Reshaping a minibinder for the B30.2/SPRY domain of mouse TRIM14

Let's begin with a tryptophan. It sits in a loop of our target, the B30.2/SPRY domain of mouse tripartite motif-containing protein 14, and presents a broad aromatic ring at a site rich in arginines. Facing it is a three-helix minibinder of 86 residues. Every structure and every change in binding here is computed, and none is measured at the bench.

Here is the target: ALLKTSPSPERALFLKYARTPTLDPDTMHARLRLSPDGLTVRCSLLGRLGPRPAPRFDALRQVLGRDGFAAGRHYWEVDVQEAGVGWWVGAAYPSLRRRGASAAARLGCNRESWCVKRYDLEYWAFHDGQRSRLRPRRDPHRLGVFLDYEAGILAFYDVAGGMSHLHTFHAAFQEPLYPALRLWEGPISIPRLP

And here is the starting binder: MMTKEEALKELMKLAVVLTLAEMALDNAQDNGASDDIISKFTSDFDSAMKSFDSFVEEVNRMGFDGYEEDVAKNNTLKAQEEYANR

In the starting model, the binder's first helix lays Thr19, Glu22 and Met23 against that tryptophan, Trp184, while its acidic side chains pair with target Arg61, Arg106, Lys117 and Arg182. The second helix reaches target Arg31, Ala59 and Ala101. The third stretches from target Leu45 and Leu46 across to Tyr119. We build each new design from the best design so far and compare it with that parent.

1. We start with p.Lys13Arg, p.Thr19Ile and p.Arg86Gln, and the design comes out behind in the prediction. In the first helix, position 13 stays clear of the target, and Ile19 rests on target Trp184 as threonine did. At the binder's tail, neutral Gln86 gives up the salt bridge to target Asp120. That is a plausible cost, although we cannot separate the mutations.

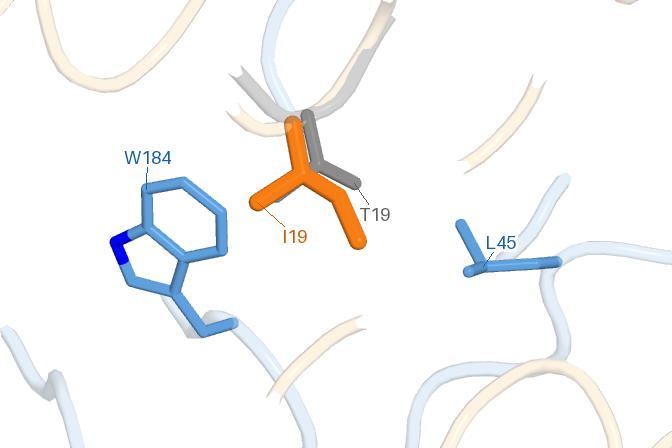
The p.Thr19Ile mutation, with the old side chain gray, the new one orange, and target Leu45 and Trp184 blue. In every panel, a dashed line is a polar contact in that particular model; the text follows the consensus of the predictions, so the two can differ.

2. Together, p.Leu18Glu and p.Met49Gln are predicted to improve binding. Leu18, in the first helix, had no stable partner, whereas glutamate forms a salt bridge with target Arg31. In the second helix, Met49 simply lay against target Ala59, and the glutamine amide now hydrogen-bonds to that residue's backbone. Either polar interaction could account for the gain, and we carry both mutations forward.

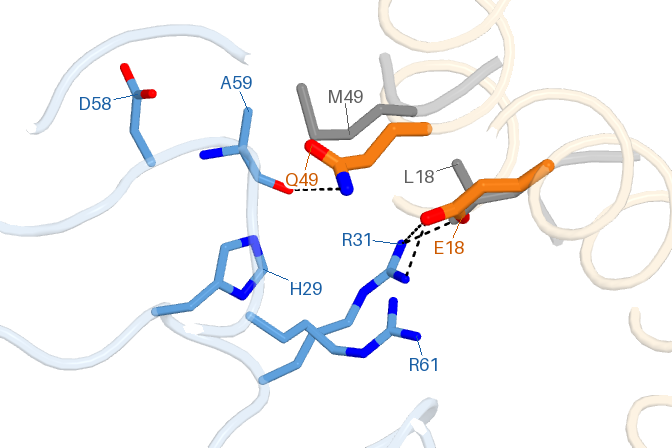
The p.Met49Gln and p.Leu18Glu mutations, with target His29, Arg31, Asp58, Ala59 and Arg61.

3. With p.Asp30Ala, p.Asp53Lys and p.Tyr83Val, one in each helix, the modelled interface deteriorates sharply. In the parent, Asp30 pairs with target Lys117, Asp53 pairs with target Arg31, and Tyr83 leans on target Tyr119 and Asp120. The mutant cannot be placed reliably, so we have no new contacts to read. Removing one negative charge, reversing another and shrinking an aromatic side chain may together be too disruptive.

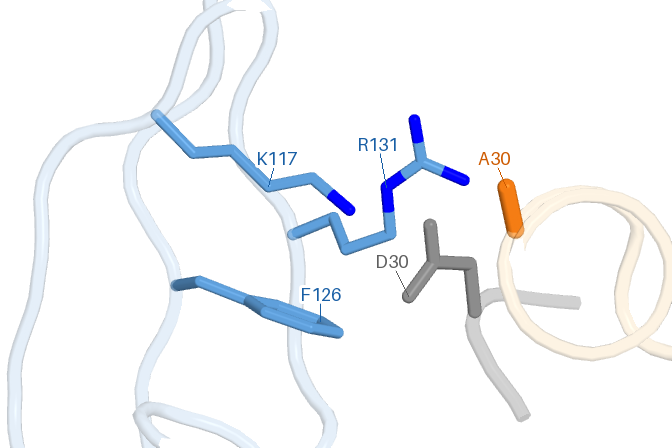
The p.Asp30Ala mutation, with target Lys117, Phe126 and Arg131.

4. The design carrying p.Leu11Phe, p.Glu18Ser and p.Asn31His, all in the first helix, underperforms in silico. Phe11 reaches target Leu45 as well as Leu46, and His31 hydrogen-bonds to target Glu122 where asparagine bonded to Arg131. Short, neutral Ser18 loses the salt bridge to target Arg31, and binder Gln49 loses its hydrogen bond too. Those losses may outweigh the extra packing.

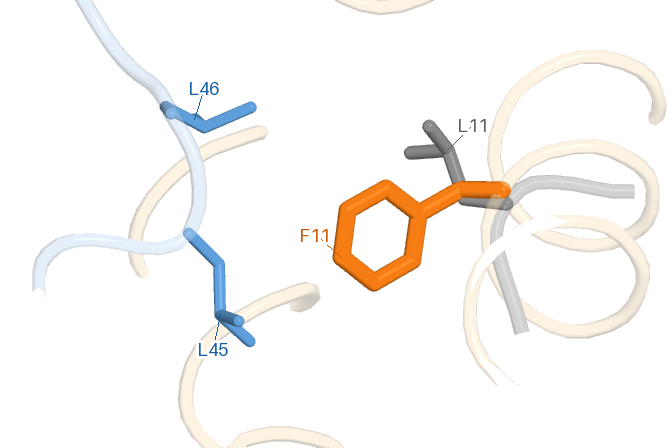
The p.Leu11Phe mutation beside target Leu45 and Leu46.

5. Next come p.Asp30Pro and p.Glu68Arg, which are predicted to impair binding. Pro30 touches target Phe126 and Arg131 but cannot keep the aspartate's salt bridge to Lys117. In the third helix, Glu68 hydrogen-bonded to target Ser44 and the backbone of Leu45 and Leu46, while arginine merely rests on Leu46. The whole binder shifts, perhaps because it loses polar anchors in separate parts of the site.

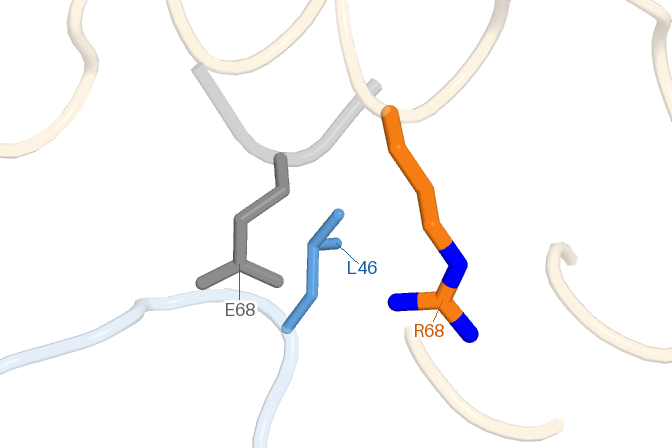
The p.Glu68Arg mutation near target Leu46, with the old binder overlaid on the new pose.

6. Now take p.Asp26Glu, p.Asp46Leu and p.Tyr67Phe: the modelled interface improves. Asp26, in the first helix, already paired with target Arg106 and Arg182. Glutamate, one methylene longer, keeps these partners, adds a salt bridge to Lys117, and lies against Trp88 and Tyr119. In the second helix, the binder's new Leu46 meets target Ala101, where aspartate had no lasting contact. Position 67 only grazes target Leu46 with either ring. Longer reach at 26 is an attractive explanation, but the leucine may contribute, and all three mutations stay.

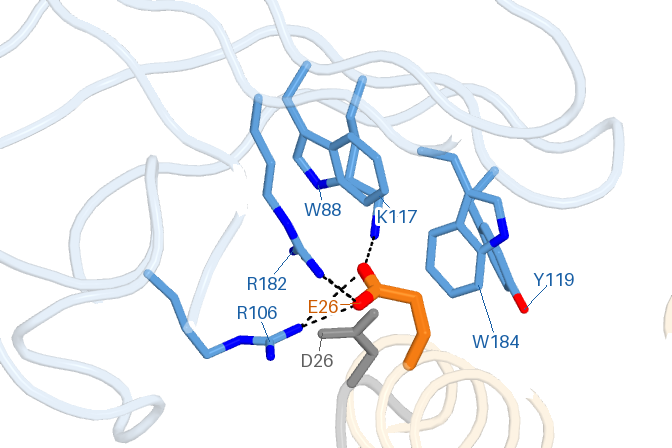
The p.Asp26Glu mutation among target Trp88, Arg106, Lys117, Tyr119, Arg182 and Trp184.

7. Combining p.Val17Ala with p.Asn60Tyr puts the design behind in the prediction. Position 17 engages nothing on the target either way. Asn60, in the second helix, only brushed target Arg48, whereas tyrosine settles against Arg48 and Leu46 and hydrogen-bonds to the latter's backbone. Meanwhile, binder Glu68 loses its backbone hydrogen bonds to that same loop, so the new contacts may come at the expense of better ones.

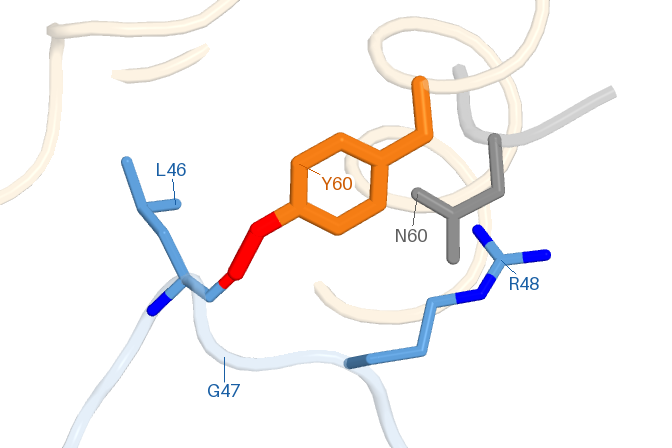
The p.Asn60Tyr mutation beside target Leu46, Gly47 and Arg48.

8. The set p.Val17Ala, p.Phe52Leu and p.Asn60Tyr underperforms in silico. Phe52, in the second helix, spread its ring over target Arg31, Leu45 and Leu46, but the smaller leucine scarcely reaches Arg31. Ala17 remains out of contact, and Tyr60 again bonds to the target backbone. Binder Tyr83 also leaves target Val85 and Tyr119, so lost aromatic packing is a possible cause.

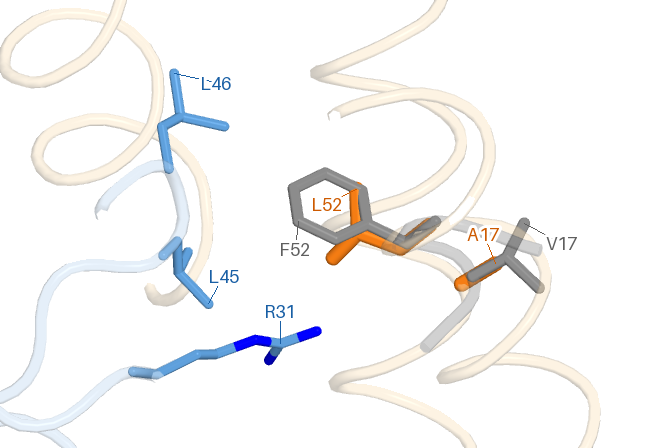
The p.Phe52Leu and p.Val17Ala mutations, with target Arg31, Leu45 and Leu46.

9. With p.Thr19Gly, p.Asn60Tyr and p.Asn74Glu, the modelled interface deteriorates. Position 19 only skims target Trp184 before and after, and position 74, in the third helix, has no regular partner. Tyr60 engages target Leu46, while binder Tyr83 again parts from target Val85 and Tyr119. Glycine might also loosen the first helix, though that is an inference from general chemistry.

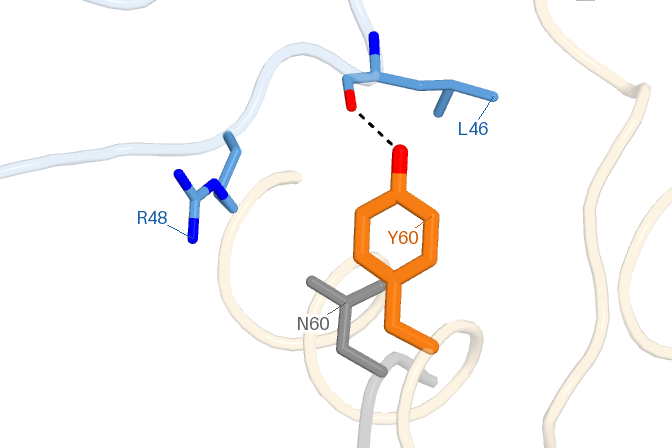
The p.Asn60Tyr mutation, with target Leu46 and Arg48.

10. A design with p.Phe52Leu, p.Asn60Tyr and p.Arg61Glu comes out behind in the prediction. The charge reversal at binder position 61, in the second helix, involves no steady target contact. Leu52 gives up most of the phenylalanine's packing, Tyr60 bonds to the backbone of target Leu46, and binder Tyr83 loses its hydrogen bond to target Tyr119. We cannot assign the decline to one mutation.

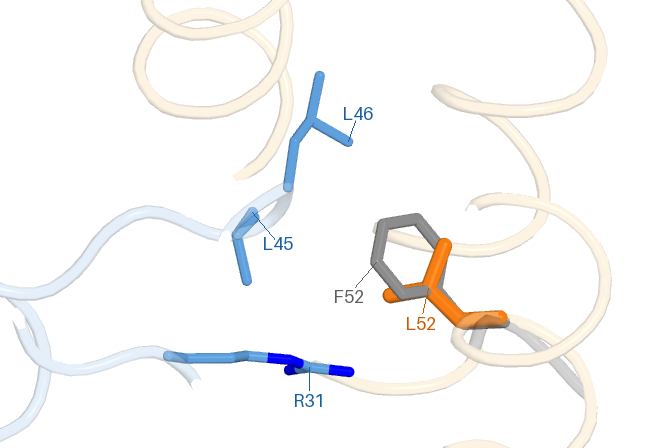
The p.Phe52Leu mutation facing target Arg31, Leu45 and Leu46.

11. Pairing p.Ala33Ser with p.Asn60Tyr is predicted to impair binding. Position 33 lies in a binder loop and stays off the target in both forms. Tyr60 makes its familiar backbone bond, but binder Glu68 loses hydrogen bonds to target Ser44 and the Leu45 backbone. This again suggests that the bulky ring disturbs how the binder holds this target loop.

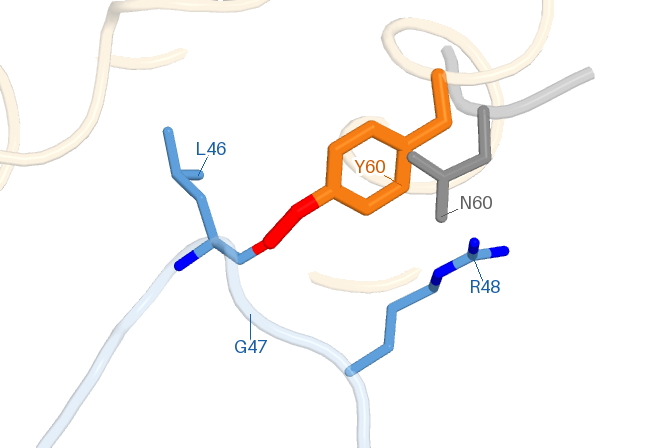
The p.Asn60Tyr mutation near target Leu46, Gly47 and Arg48.

12. With p.Glu10Gln, p.Phe52Leu and p.Glu81Lys, predicted binding is essentially unchanged. Positions 10 and 81, in the first and third helices, remain outside the interface. Leu52 keeps target Arg31 but lets go of Leu45 and Leu46. Binder Leu11 and Ala15 now meet target Leu45, which may compensate. So the ring at 52 is dispensable in this setting, though we keep the best design so far as it is.

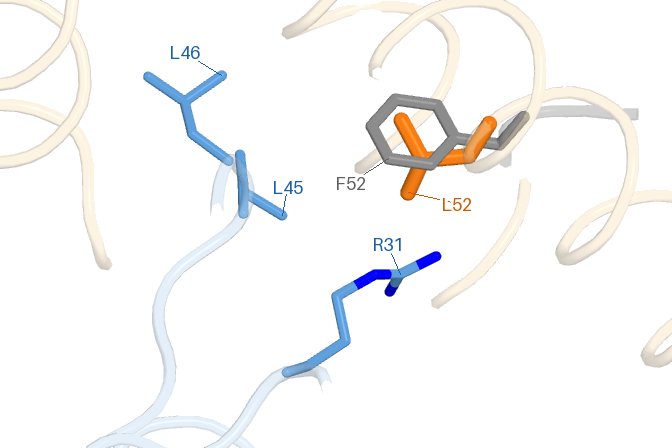
The p.Phe52Leu mutation alongside target Arg31, Leu45 and Leu46.

13. Introduce p.Ser54Ala and p.Asn60Tyr, and the design underperforms in silico. Neither serine nor alanine at 54, in the second helix, holds on to the target. Tyr60 gains a hydrogen bond to the backbone of target Leu46, as binder Glu68 loses its own bonds to the backbone there and at Leu45. The exchange appears to be a poor one.

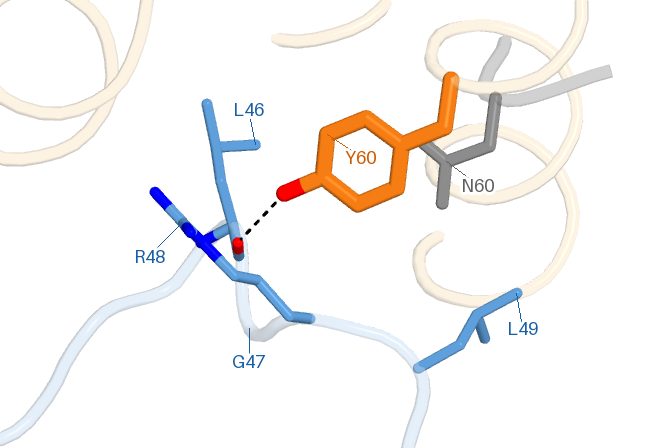
The p.Asn60Tyr mutation, with target Leu46, Gly47, Arg48 and Leu49.

14. Under p.Asn60Tyr, p.Arg61Glu and p.Asn75Gly, the modelled interface deteriorates. This time Tyr60 hardly meets target Leu46, and binder position 61 still has no partner. Glycine at 75 removes a third-helix side chain that rested on target Leu45, and binder Glu68 loses its backbone bonds. The hold on this loop seems to slacken with little in return.

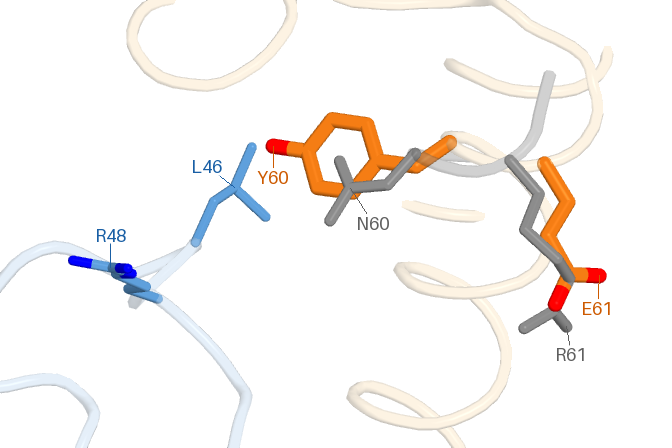
The p.Asn60Tyr and p.Arg61Glu mutations, with target Leu46 and Arg48.

15. The combination of p.Asp35Ser, p.Asn60Tyr and p.Phe64Tyr falls behind in the prediction. Position 35 in the second helix and position 64 in the following loop make no persistent target contact, before or after. Tyr60 bonds to the backbone of target Leu46 in place of binder Glu68, and binder Tyr83 loses its bond to target Tyr119. A new hydrogen bond from binder Thr76 to target Glu185 apparently cannot make up the difference.

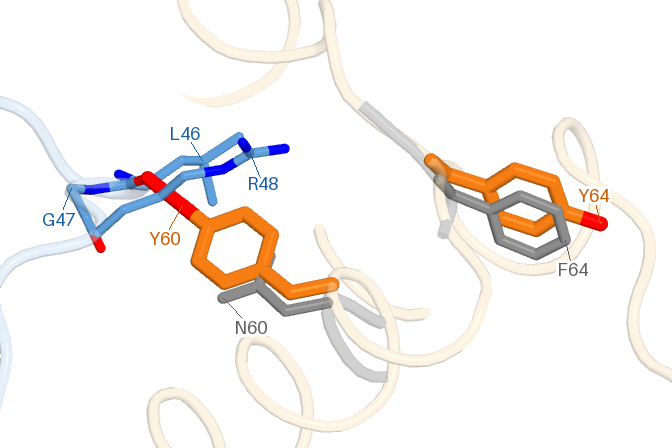
The p.Asn60Tyr and p.Phe64Tyr mutations, with target Leu46, Gly47 and Arg48.

16. Here p.Asn60Tyr arrives with p.Asp65Thr, and the pair is predicted to impair binding. Loop position 65 stays away from the interface. Tyr60 engages target Leu46 and Arg48, while binder Tyr83 releases target Val85 and Tyr119. We never see Tyr60 alone, but its poor showing with such varied companions makes it the likely liability.

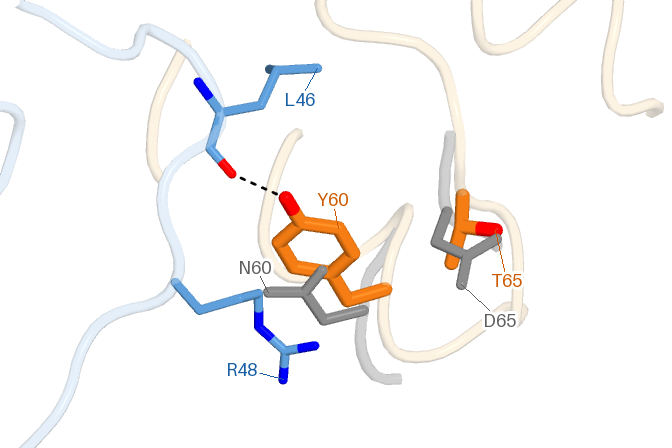
The p.Asn60Tyr and p.Asp65Thr mutations, with target Leu46 and Arg48.

17. The design with p.Glu5Lys and p.Phe52Leu underperforms in silico. Position 5, early in the first helix, has no target partner with either charge. Leu52 retains only a glancing contact with target Arg31, and binder Glu68 loses bonds to target Ser44 and Leu45. Other binder side chains pick up the target's leucines, as they did in design 12, so the contacts do not fully explain the different outcomes.

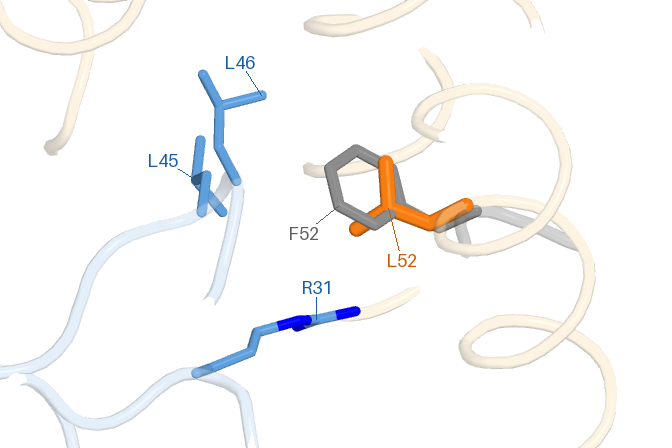
The p.Phe52Leu mutation, with target Arg31, Leu45 and Leu46.

18. With p.Glu18Leu, p.Glu26Asp and p.Asn31Asp, the design comes out far behind in the prediction. Leu18 cannot form the salt bridge to target Arg31. Asp26 still pairs with target Arg106 and Arg182 but falls short of Lys117, Trp88 and Tyr119. Binder position 31 stays at the fringe of target Arg131. The first two mutations restore starting residues, which supports a role for the glutamates without telling us which matters more.

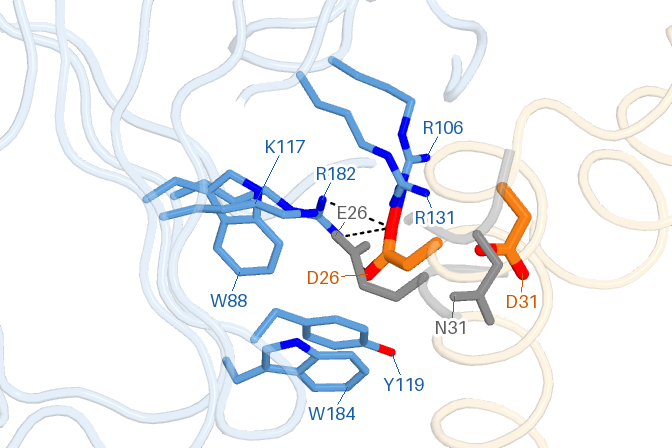
The p.Glu26Asp and p.Asn31Asp mutations, with target Trp88, Arg106, Lys117, Tyr119, Arg131 and Arg182.

Our overall best is therefore design 6, which comes out far ahead of the start in the prediction and has a confidently modelled interface. It carries p.Leu18Glu, p.Asp26Glu, p.Asp46Leu, p.Met49Gln and p.Tyr67Phe.

Here is its sequence: MMTKEEALKELMKLAVVETLAEMALENAQDNGASDDIISKFTSDFLSAQKSFDSFVEEVNRMGFDGFEEDVAKNNTLKAQEEYANR

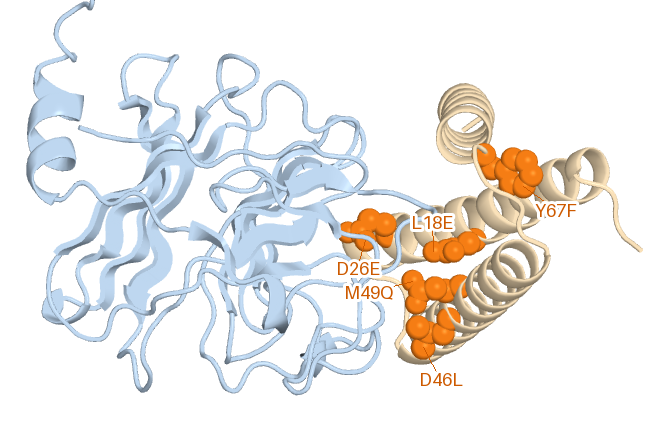
The whole final complex, with the target pale blue, the binder pale orange, and side chains that differ from the start as orange spheres.

So what does this target want? Above all, the predictions favor acidic side chains that reach its basic residues. On the binder's first helix, that means Glu18 for target Arg31, Glu22 for Arg61 and Arg182, Glu26 for Arg106, Lys117 and Arg182, and Asp30 for Lys117. Binder Glu22 and Met23 also cover the tryptophan we began with.

On the second helix, the favored design uses Asp53 to pair with target Arg31 and Arg48, the Gln49 amide to bond to the target's Ala59 backbone, and hydrophobic residues at 45 and 46 to cover target Ala101. Phenylalanine is the safer choice at 52, where designs with leucine at best draw level. Further along, binder Glu68 fastens the target loop from Ser44 to Leu46, aromatic Tyr83 meets target Tyr119, and Arg86 pairs with target Asp120.

Because the mutations come in groups, these preferences remain inferences. Still, the predictions argue against removing or reversing the interface charges, shortening Glu26, or placing tyrosine at binder position 60. They favor adding a contact where the existing anchors, such as binder Glu68 and Tyr83, can stay in place.